# Fitting a nanobody to a nickel-type superoxide dismutase maturation protease

The surface this nanobody covers is a patch of short strands, loops and a small helix, where hydrophobic side chains lie among charged ones. It belongs to a nickel-type superoxide dismutase maturation protease from Chloroflexota, and the sequence may represent just one domain. Every structure and binding effect here is a computer prediction, not a measurement.

Target: MLAARVAERVRITGPSMEPVLRDGDRVLVNRLAYLLRRPRPGEVVLARVSTVPGGVTVKRIAAVEGSGHLILLGDNRAQSTDSRHFGAVPPRAVVGRVWYRYWPPQRRGRLPRPAVHAPATAPTRGGTTAGVAAPAGPAIMTVAGAEGPKRE

Starting nanobody: QVQLQESGGGLVQAGGSLRLSCAASGNIDSIITMGWYRQAPGKEREFVASIFSNGNANYADSVKGRFTISRDNAKNTVYLQMNSLKPEDTAVYYCAVLAYLQGAPGLGFRYWGQGTQVTVSS

The predicted pose of the binder on its target:
């Protein structure tokens, strides 16, 4: 494997990332993605979260707070246990970037990038048209079922 | 189309208190987080505090124990109670909201207020 020592193969379970990733999909995790740069909104990450089953989850970055903490959301809003339940995730909890589905062969490819928020550096001048015009970007995953008896 | 209305800034002596408010309105489906950032002249904007709709809060180390963030979900309003203010707390404070919008699927959109000046005199 050309990148075996820096890449991790992960099998996805649960529905939180539909429609982009589905139960049984197999993905690559780049463990060095954030060595020299910060995670950005729209990227999918594998993160350690002690309160979820199995202690890890795959989710998409919806926002980065100024502390570097990540707001992680599943694309399948109604069936995702994410930062709405367990809060912001510190950057040290990120295992790596999930960027490629290598299985099943019919759905092999890079994960699509969704719409991102306006940069956090400027005061709002009203809602940004870029945020409204950006396409709905699906894609976020749980490695192990991202359940949990959460209530809104 | 989200509007943020901030209030509560001003001039206060060191050791004093202020309470900031920010109300969100517009085409909001649901709010994910509300929070506060600040920017002093010549510095980068820095995180102060944020709160999820379920009440989970996060604070910058520089304000822990002195500032308290809270929210009123019925009014889509966030508050920042700032106690034991120091001259280094002087900055423009910006409300920040991350929300799902009606008719705009995705991971939500981030909105910023116009900012309110807080000045702490020594």

Numbering runs sequentially along each chain, rather than by an antibody scheme. Replacements are always in the binder, and each trial is compared with the template, the best design so far.

## Trial 1

Problem: In the binder's CDR3, Tyr100 rests against target Arg77. Does p.Tyr100Met leave affinity intact?

Solution: No, predicted affinity drops sharply. Methionine reaches target Leu73 and Arg77, but the binder shifts and its Ser30 loses a hydrogen bond to that arginine. A flexible chain may support Arg77 less well than a flat ring.

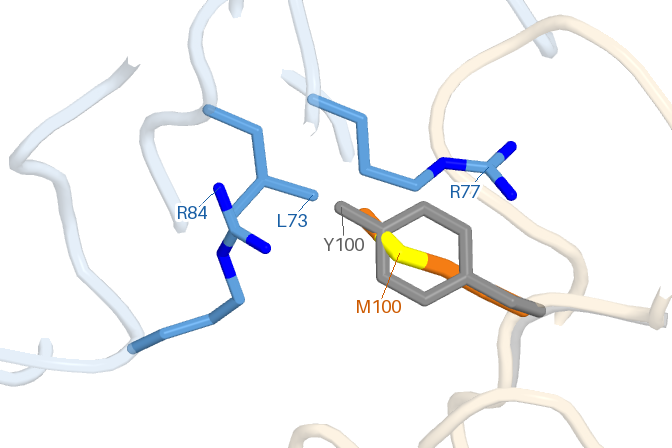
The p.Tyr100Met site, with the old side chain gray, the new one orange, and target Leu73, Arg77 and Arg84 blue. Here and below, any dashes link polar atoms that lie close in one sampled model; the description keeps to bonds found in a majority of the models.

## Trial 2

Problem: Binder Asn56 (CDR2) grazes target His85 to Gly87. In CDR3, Gly106 has no stable contact and Phe109 skims target His117, Gly131 and Val132. Is binding preserved in p.Asn56Ser + p.Gly106Leu + p.Phe109Tyr?

Solution: No, predicted binding is reduced. Ser56 has no lasting partner, while Leu106 meets target Arg77 and Tyr109 meets target His117. These added contacts do not explain the decline.

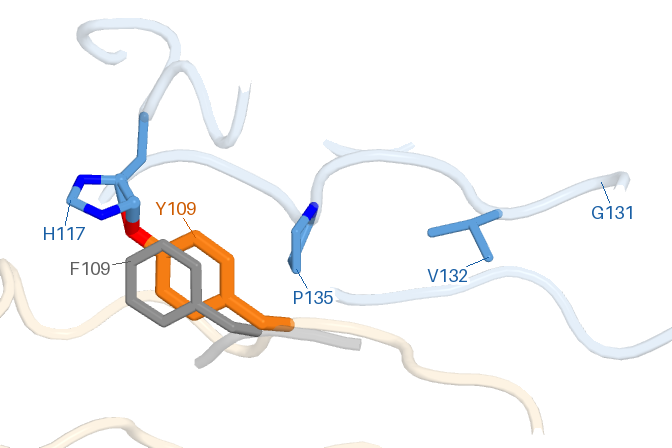
The p.Phe109Tyr site with target His117, Gly131, Val132 and Pro135.

## Trial 3

Problem: Binder Thr33, in CDR1, sits against target Ile71. What verdict would you give p.Thr33Tyr?

Solution: Unfavourable; modelled binding goes down. Tyrosine still touches Ile71, but the binder moves, perhaps to accommodate the larger ring.

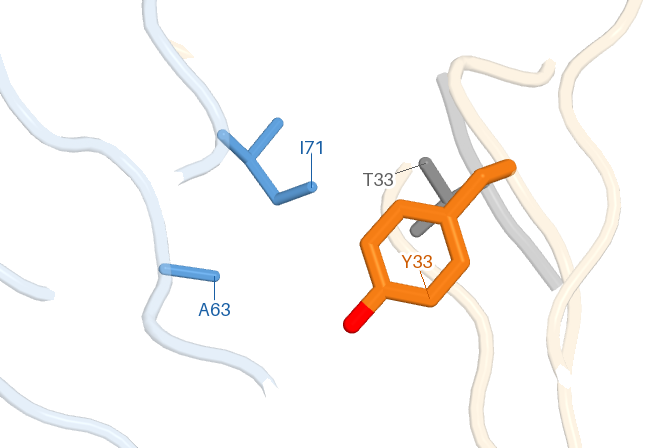
The p.Thr33Tyr site with target Ala63 and Ile71.

## Trial 4

Problem: Binder Asn58, in CDR2, only brushes target Glu65 and His69. Does p.Asn58Arg help or harm?

Solution: It helps predicted binding, and this variant becomes the template. In an adjusted pose, Arg58 forms a salt bridge with target Glu65, lies against His69, and hydrogen-bonds to both that histidine and the Gly66 backbone. Its length and positive charge probably engage partners that asparagine hardly reaches.

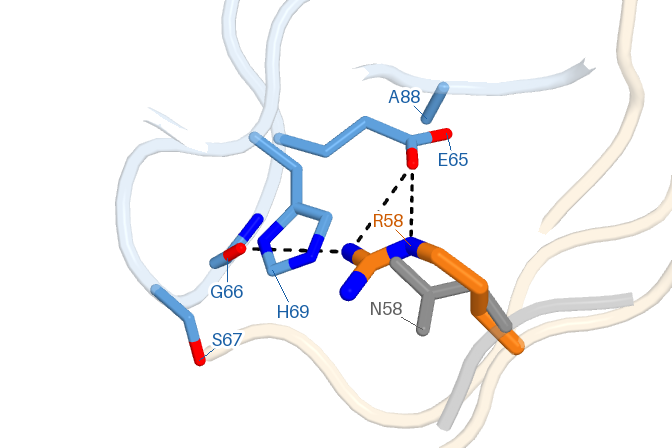
The p.Asn58Arg site with target Glu65, Gly66 and His69.

## Trial 5

Problem: Binder Thr33 touches target Ile71, Arg58 engages target Glu65, Gly66 and His69, and Arg110 (CDR3) leans on target Ala63. Does p.Thr33Asn + p.Arg58Asn + p.Arg110Lys leave affinity intact?

Solution: No, computed affinity falls. Asn33 keeps the Ile71 contact, but Asn58 and Lys110 only graze the target. The lost salt bridge is a likely contributor, though the replacements are not separated.

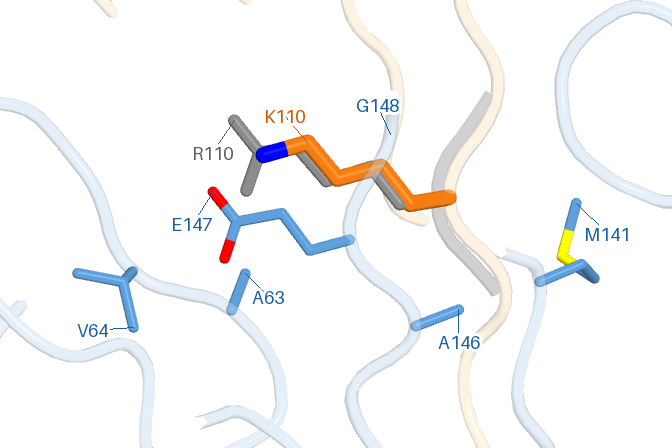
The p.Arg110Lys site with target Ala63 and Val64, the old binder overlaid on the new pose.

## Trial 6

Problem: Binder Thr33 and Arg58 start with those same contacts, while Ala104 (CDR3) has no regular partner. Is binding preserved in p.Thr33Asn + p.Arg58Asn + p.Ala104Pro?

Solution: No, it is predicted to weaken. Asn33 stays against target Ile71 and Pro104 remains unengaged. Asn58 hydrogen-bonds to target Glu65, but a neutral amide probably cannot match arginine's charge pairing and reach to His69.

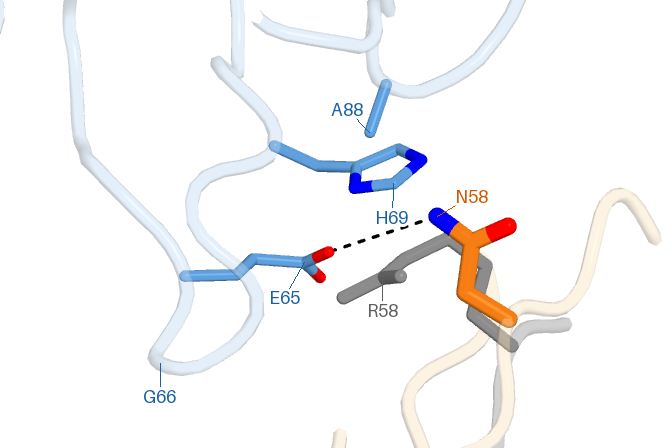
The p.Arg58Asn site with target Glu65, Gly66 and His69.

## Trial 7

Problem: Binder Asn56 skims target Phe86 and Gly87, Arg58 pairs with target Glu65, and Phe109 lies along target His117 to Pro119. How would you judge p.Asn56Gln + p.Arg58Tyr + p.Phe109Ile?

Solution: Very unfavourable; predicted binding falls steeply. Gln56 and Tyr58 hydrogen-bond to the target backbone at Gly87 and Ala88, respectively, and Ile109 disengages. The new bonds apparently cannot offset the shifted pose and missing salt bridge.

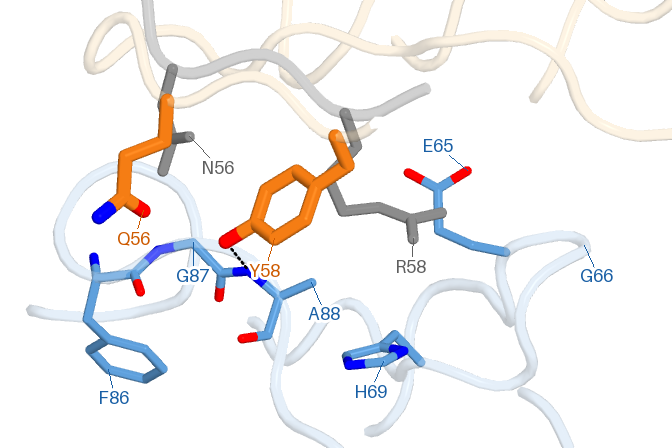
The p.Arg58Tyr and p.Asn56Gln sites with target Glu65, His69, Gly87 and Ala88.

## Trial 8

Problem: Binder Ser53 (CDR2) and Leu101 (CDR3) make no consistent contact, while Phe109 covers target His117 to Pro119. Does p.Ser53Gly + p.Leu101Ile + p.Phe109Glu help or harm?

Solution: It helps in the model, and all three replacements enter the template. None of the new residues holds the target steadily, so the gain may be indirect and cannot be assigned to any one.

As the binder resettles, its Asn54 gains a hydrogen bond to the target His85 backbone and its Leu98 meets target Ala63. Binder Asp29 trades its salt bridge with target Arg77 for a backbone hydrogen bond, and binder Thr33 leaves target Ile71.

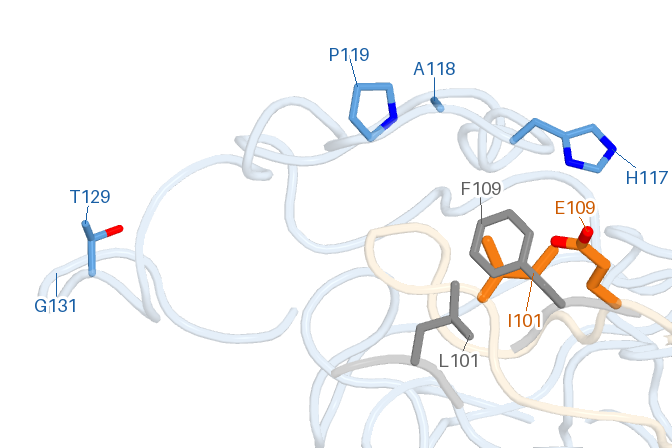
The p.Phe109Glu and p.Leu101Ile sites with target His117, Ala118 and Pro119.

## Trial 9

Problem: Binder Gly108, in CDR3, forms a backbone-to-backbone hydrogen bond with target Ala62. Does affinity survive p.Gly108Leu intact?

Solution: No, expected affinity drops. Leucine presses against Ala62, but the backbone bond disappears, as does binder Tyr100's hydrogen bond to target Arg84. Glycine's lack of a side chain likely lets the two backbones approach closely.

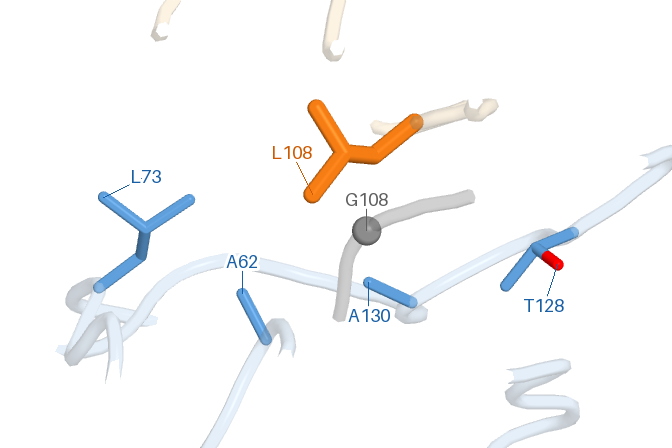
The p.Gly108Leu site with target Ala62 and Leu73, the old binder overlaid on the new pose.

## Trial 10

Problem: Binder Arg58 holds target Glu65 and His69, while Ile101 and Glu109 have no fixed partners. Is binding preserved in p.Arg58Asn + p.Ile101Leu + p.Glu109Tyr?

Solution: No, modelled binding is reduced. Tyr109 finds target Pro119, Leu101 stays free, and Asn58 makes only glancing contact. The result again suggests that arginine matters, without isolating it.

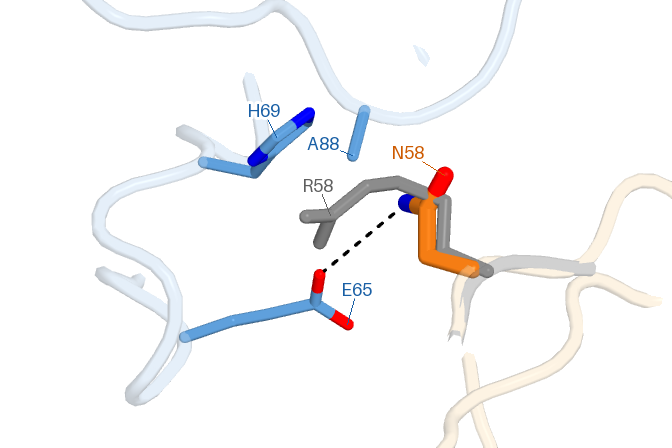
The p.Arg58Asn site with target Glu65, His69 and Ala88, the old binder overlaid on the new pose.

## Trial 11

Problem: Binder Arg58 engages target Glu65 and His69. What is your verdict on p.Arg58Pro alone?

Solution: Strongly unfavourable; predicted binding plunges. Proline scarcely reaches Glu65 and loses His69. It offers neither charge nor a hydrogen-bond donor, and its rigid ring may also strain the binder's backbone.

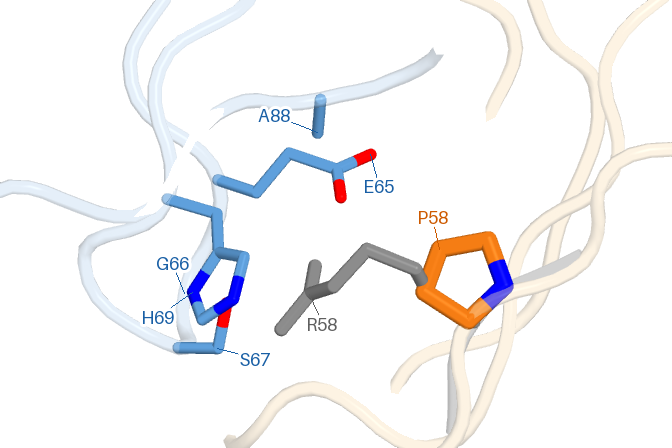
The p.Arg58Pro site with target Glu65, Gly66 and His69.

## Trial 12

Problem: Binder Ser50, in CDR2, hydrogen-bonds to target Glu65. Does p.Ser50Leu help or harm?

Solution: It harms computed binding. Leucine touches Glu65 without bonding to it, and the binder's framework Phe47 loses hold of that glutamate. A bulky, nonpolar group probably suits this charged neighbour less than a small hydroxyl does.

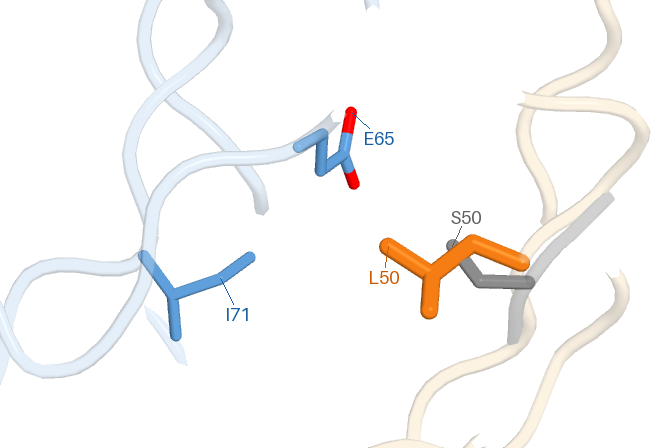
The p.Ser50Leu site with target Glu65 and Ile71.

## Trial 13

Problem: Binder Phe52 (CDR2) nestles against target Ile71, Ser83, Arg84 and Gly87. Binder Arg58 holds target Glu65 and His69, and Ala104 skims target Ala115. Does p.Phe52Gln + p.Arg58Leu + p.Ala104Gln leave affinity intact?

Solution: No, predicted affinity falls a long way. Gln52 makes only faint contact, and Leu58 keeps His69 but not the salt bridge. Gln104 adds a backbone hydrogen bond to target Arg77, apparently too little to compensate for the aromatic and charged contacts lost.

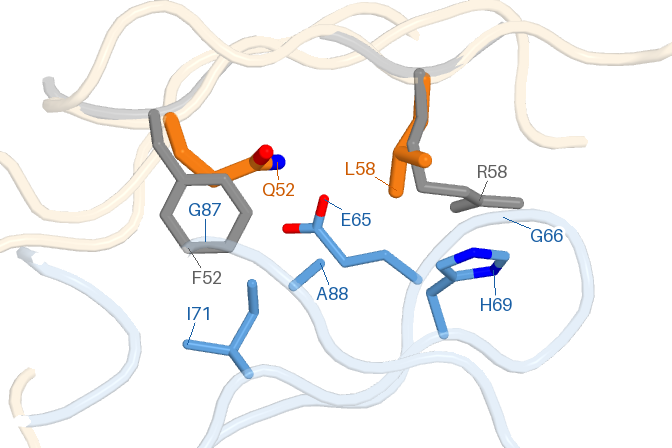
The p.Arg58Leu and p.Phe52Gln sites with target Glu65, His69, Ile71 and Gly87, the old binder overlaid on the new pose.

## Trial 14

Problem: Binder Ser50 bonds to target Glu65, Gly108 bonds to the target Ala62 backbone, and Glu109 is unengaged. Is binding preserved in p.Ser50Tyr + p.Gly108Leu + p.Glu109His?

Solution: No, modelled binding is greatly reduced. Tyr50 still bonds to Glu65 and also meets target Ile71, but binder Phe47 loses target Glu65 and Gly66. Leu108 again forfeits the backbone bond, and His109 merely brushes the target. Crowding at binder positions 50 and 108 is a plausible cause.

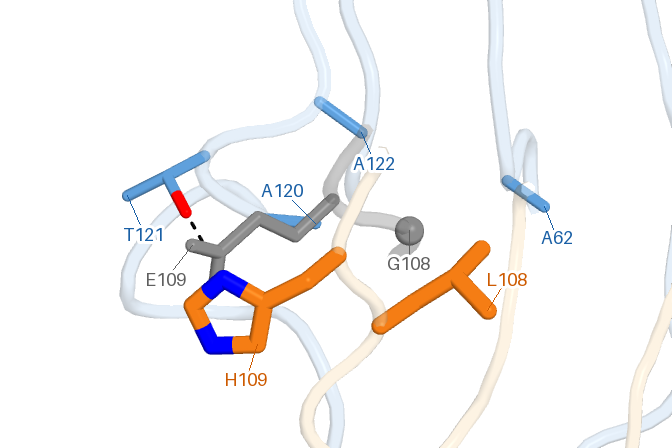
The p.Gly108Leu and p.Glu109His sites with target Ala62, Ala120 and Ala122, the old binder overlaid on the new pose.

## Trial 15

Problem: Binder Tyr100 now rests on target Leu73 and Arg77 and hydrogen-bonds to Arg77 and Arg84. Binder Asn56 grazes target His85 to Gly87, and Ile101 is free. What verdict fits p.Asn56Phe + p.Tyr100Phe + p.Ile101Leu?

Solution: Unfavourable; expected binding goes down. Phe56 gains target Phe86 and Leu101 stays free. Phe100 keeps the packing but loses the hydrogen bonds, suggesting a role for tyrosine's hydroxyl, though the other replacements may contribute.

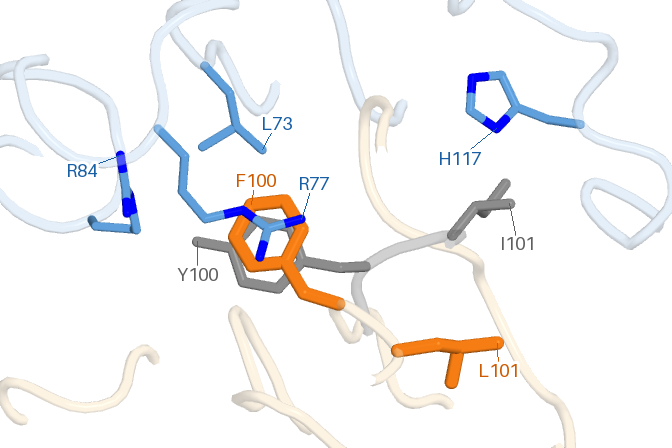
The p.Tyr100Phe and p.Ile101Leu sites with target Leu73, Arg77, Arg84 and His117.

## Trial 16

Problem: The backbone of binder Asp29 (CDR1) bonds to target Arg77, Phe52 fits between target Ile71 and the helix around Arg84, and Gln102 (CDR3) has no steady partner. Does p.Asp29Gln + p.Phe52Leu + p.Gln102Ile help or harm?

Solution: It harms predicted binding. Gln29 bonds to Arg77 and Ile102 stays unengaged, but Leu52 hardly meets the target. Binder Asn54 also loses its bonds to the target Arg84 and His85 backbone. The phenylalanine ring may help seat this loop.

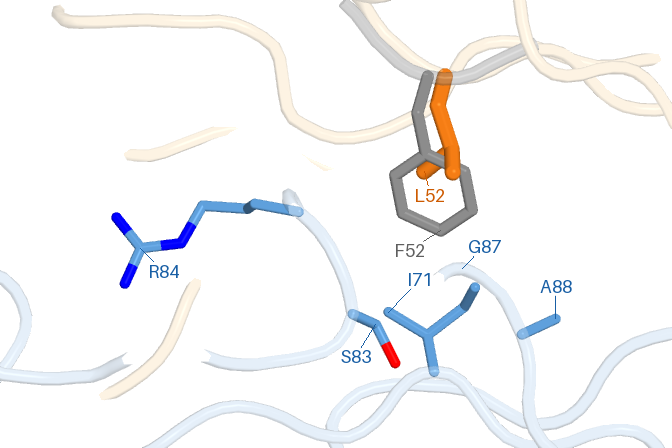
The p.Phe52Leu site with target Ile71, Ser83, Arg84 and Gly87.

## What the target wants

The best design comes from trial 8 and carries p.Ser53Gly + p.Asn58Arg + p.Leu101Ile + p.Phe109Glu. It is predicted to bind far better than the starting nanobody, with a confidently modelled interface.

Final nanobody: QVQLQESGGGLVQAGGSLRLSCAASGNIDSIITMGWYRQAPGKEREFVASIFGNGNARYADSVKGRFTISRDNAKNTVYLQMNSLKPEDTAVYYCAVLAYIQGAPGLGERYWGQGTQVTVSS

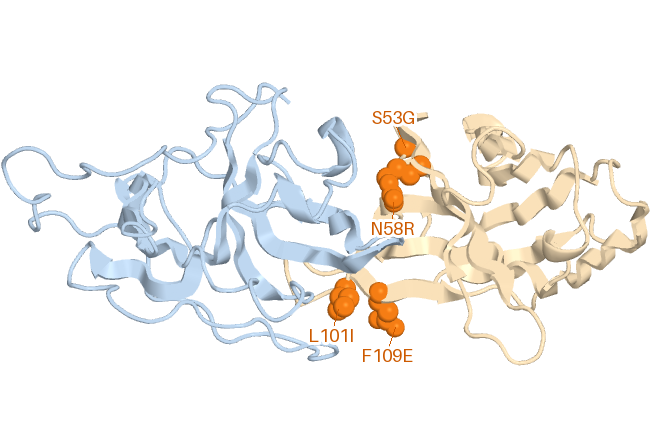
The final complex, with the target pale blue, the binder pale orange, and side chains that differ from the start as orange spheres.

Most clearly, the predictions favor a long, positive side chain at binder position 58, where arginine engages target Glu65 and His69. Beside it, they favor a small hydroxyl at 50 for the same glutamate. Tyrosine at binder position 100 suits target Leu73, Arg77 and Arg84, while glycine at 108 allows backbone pairing with target Ala62. Phenylalanine at binder position 52 appears to suit target Ile71 and the nearby helix, although it is only replaced in combinations.

The predictions discourage extra bulk at binder positions 33, 50 and 108, loss of the ring at 52 or 100, and loss of the charge at 58. New contacts at the edges, such as those from binder positions 56 and 109, are no reason to give up these central interactions.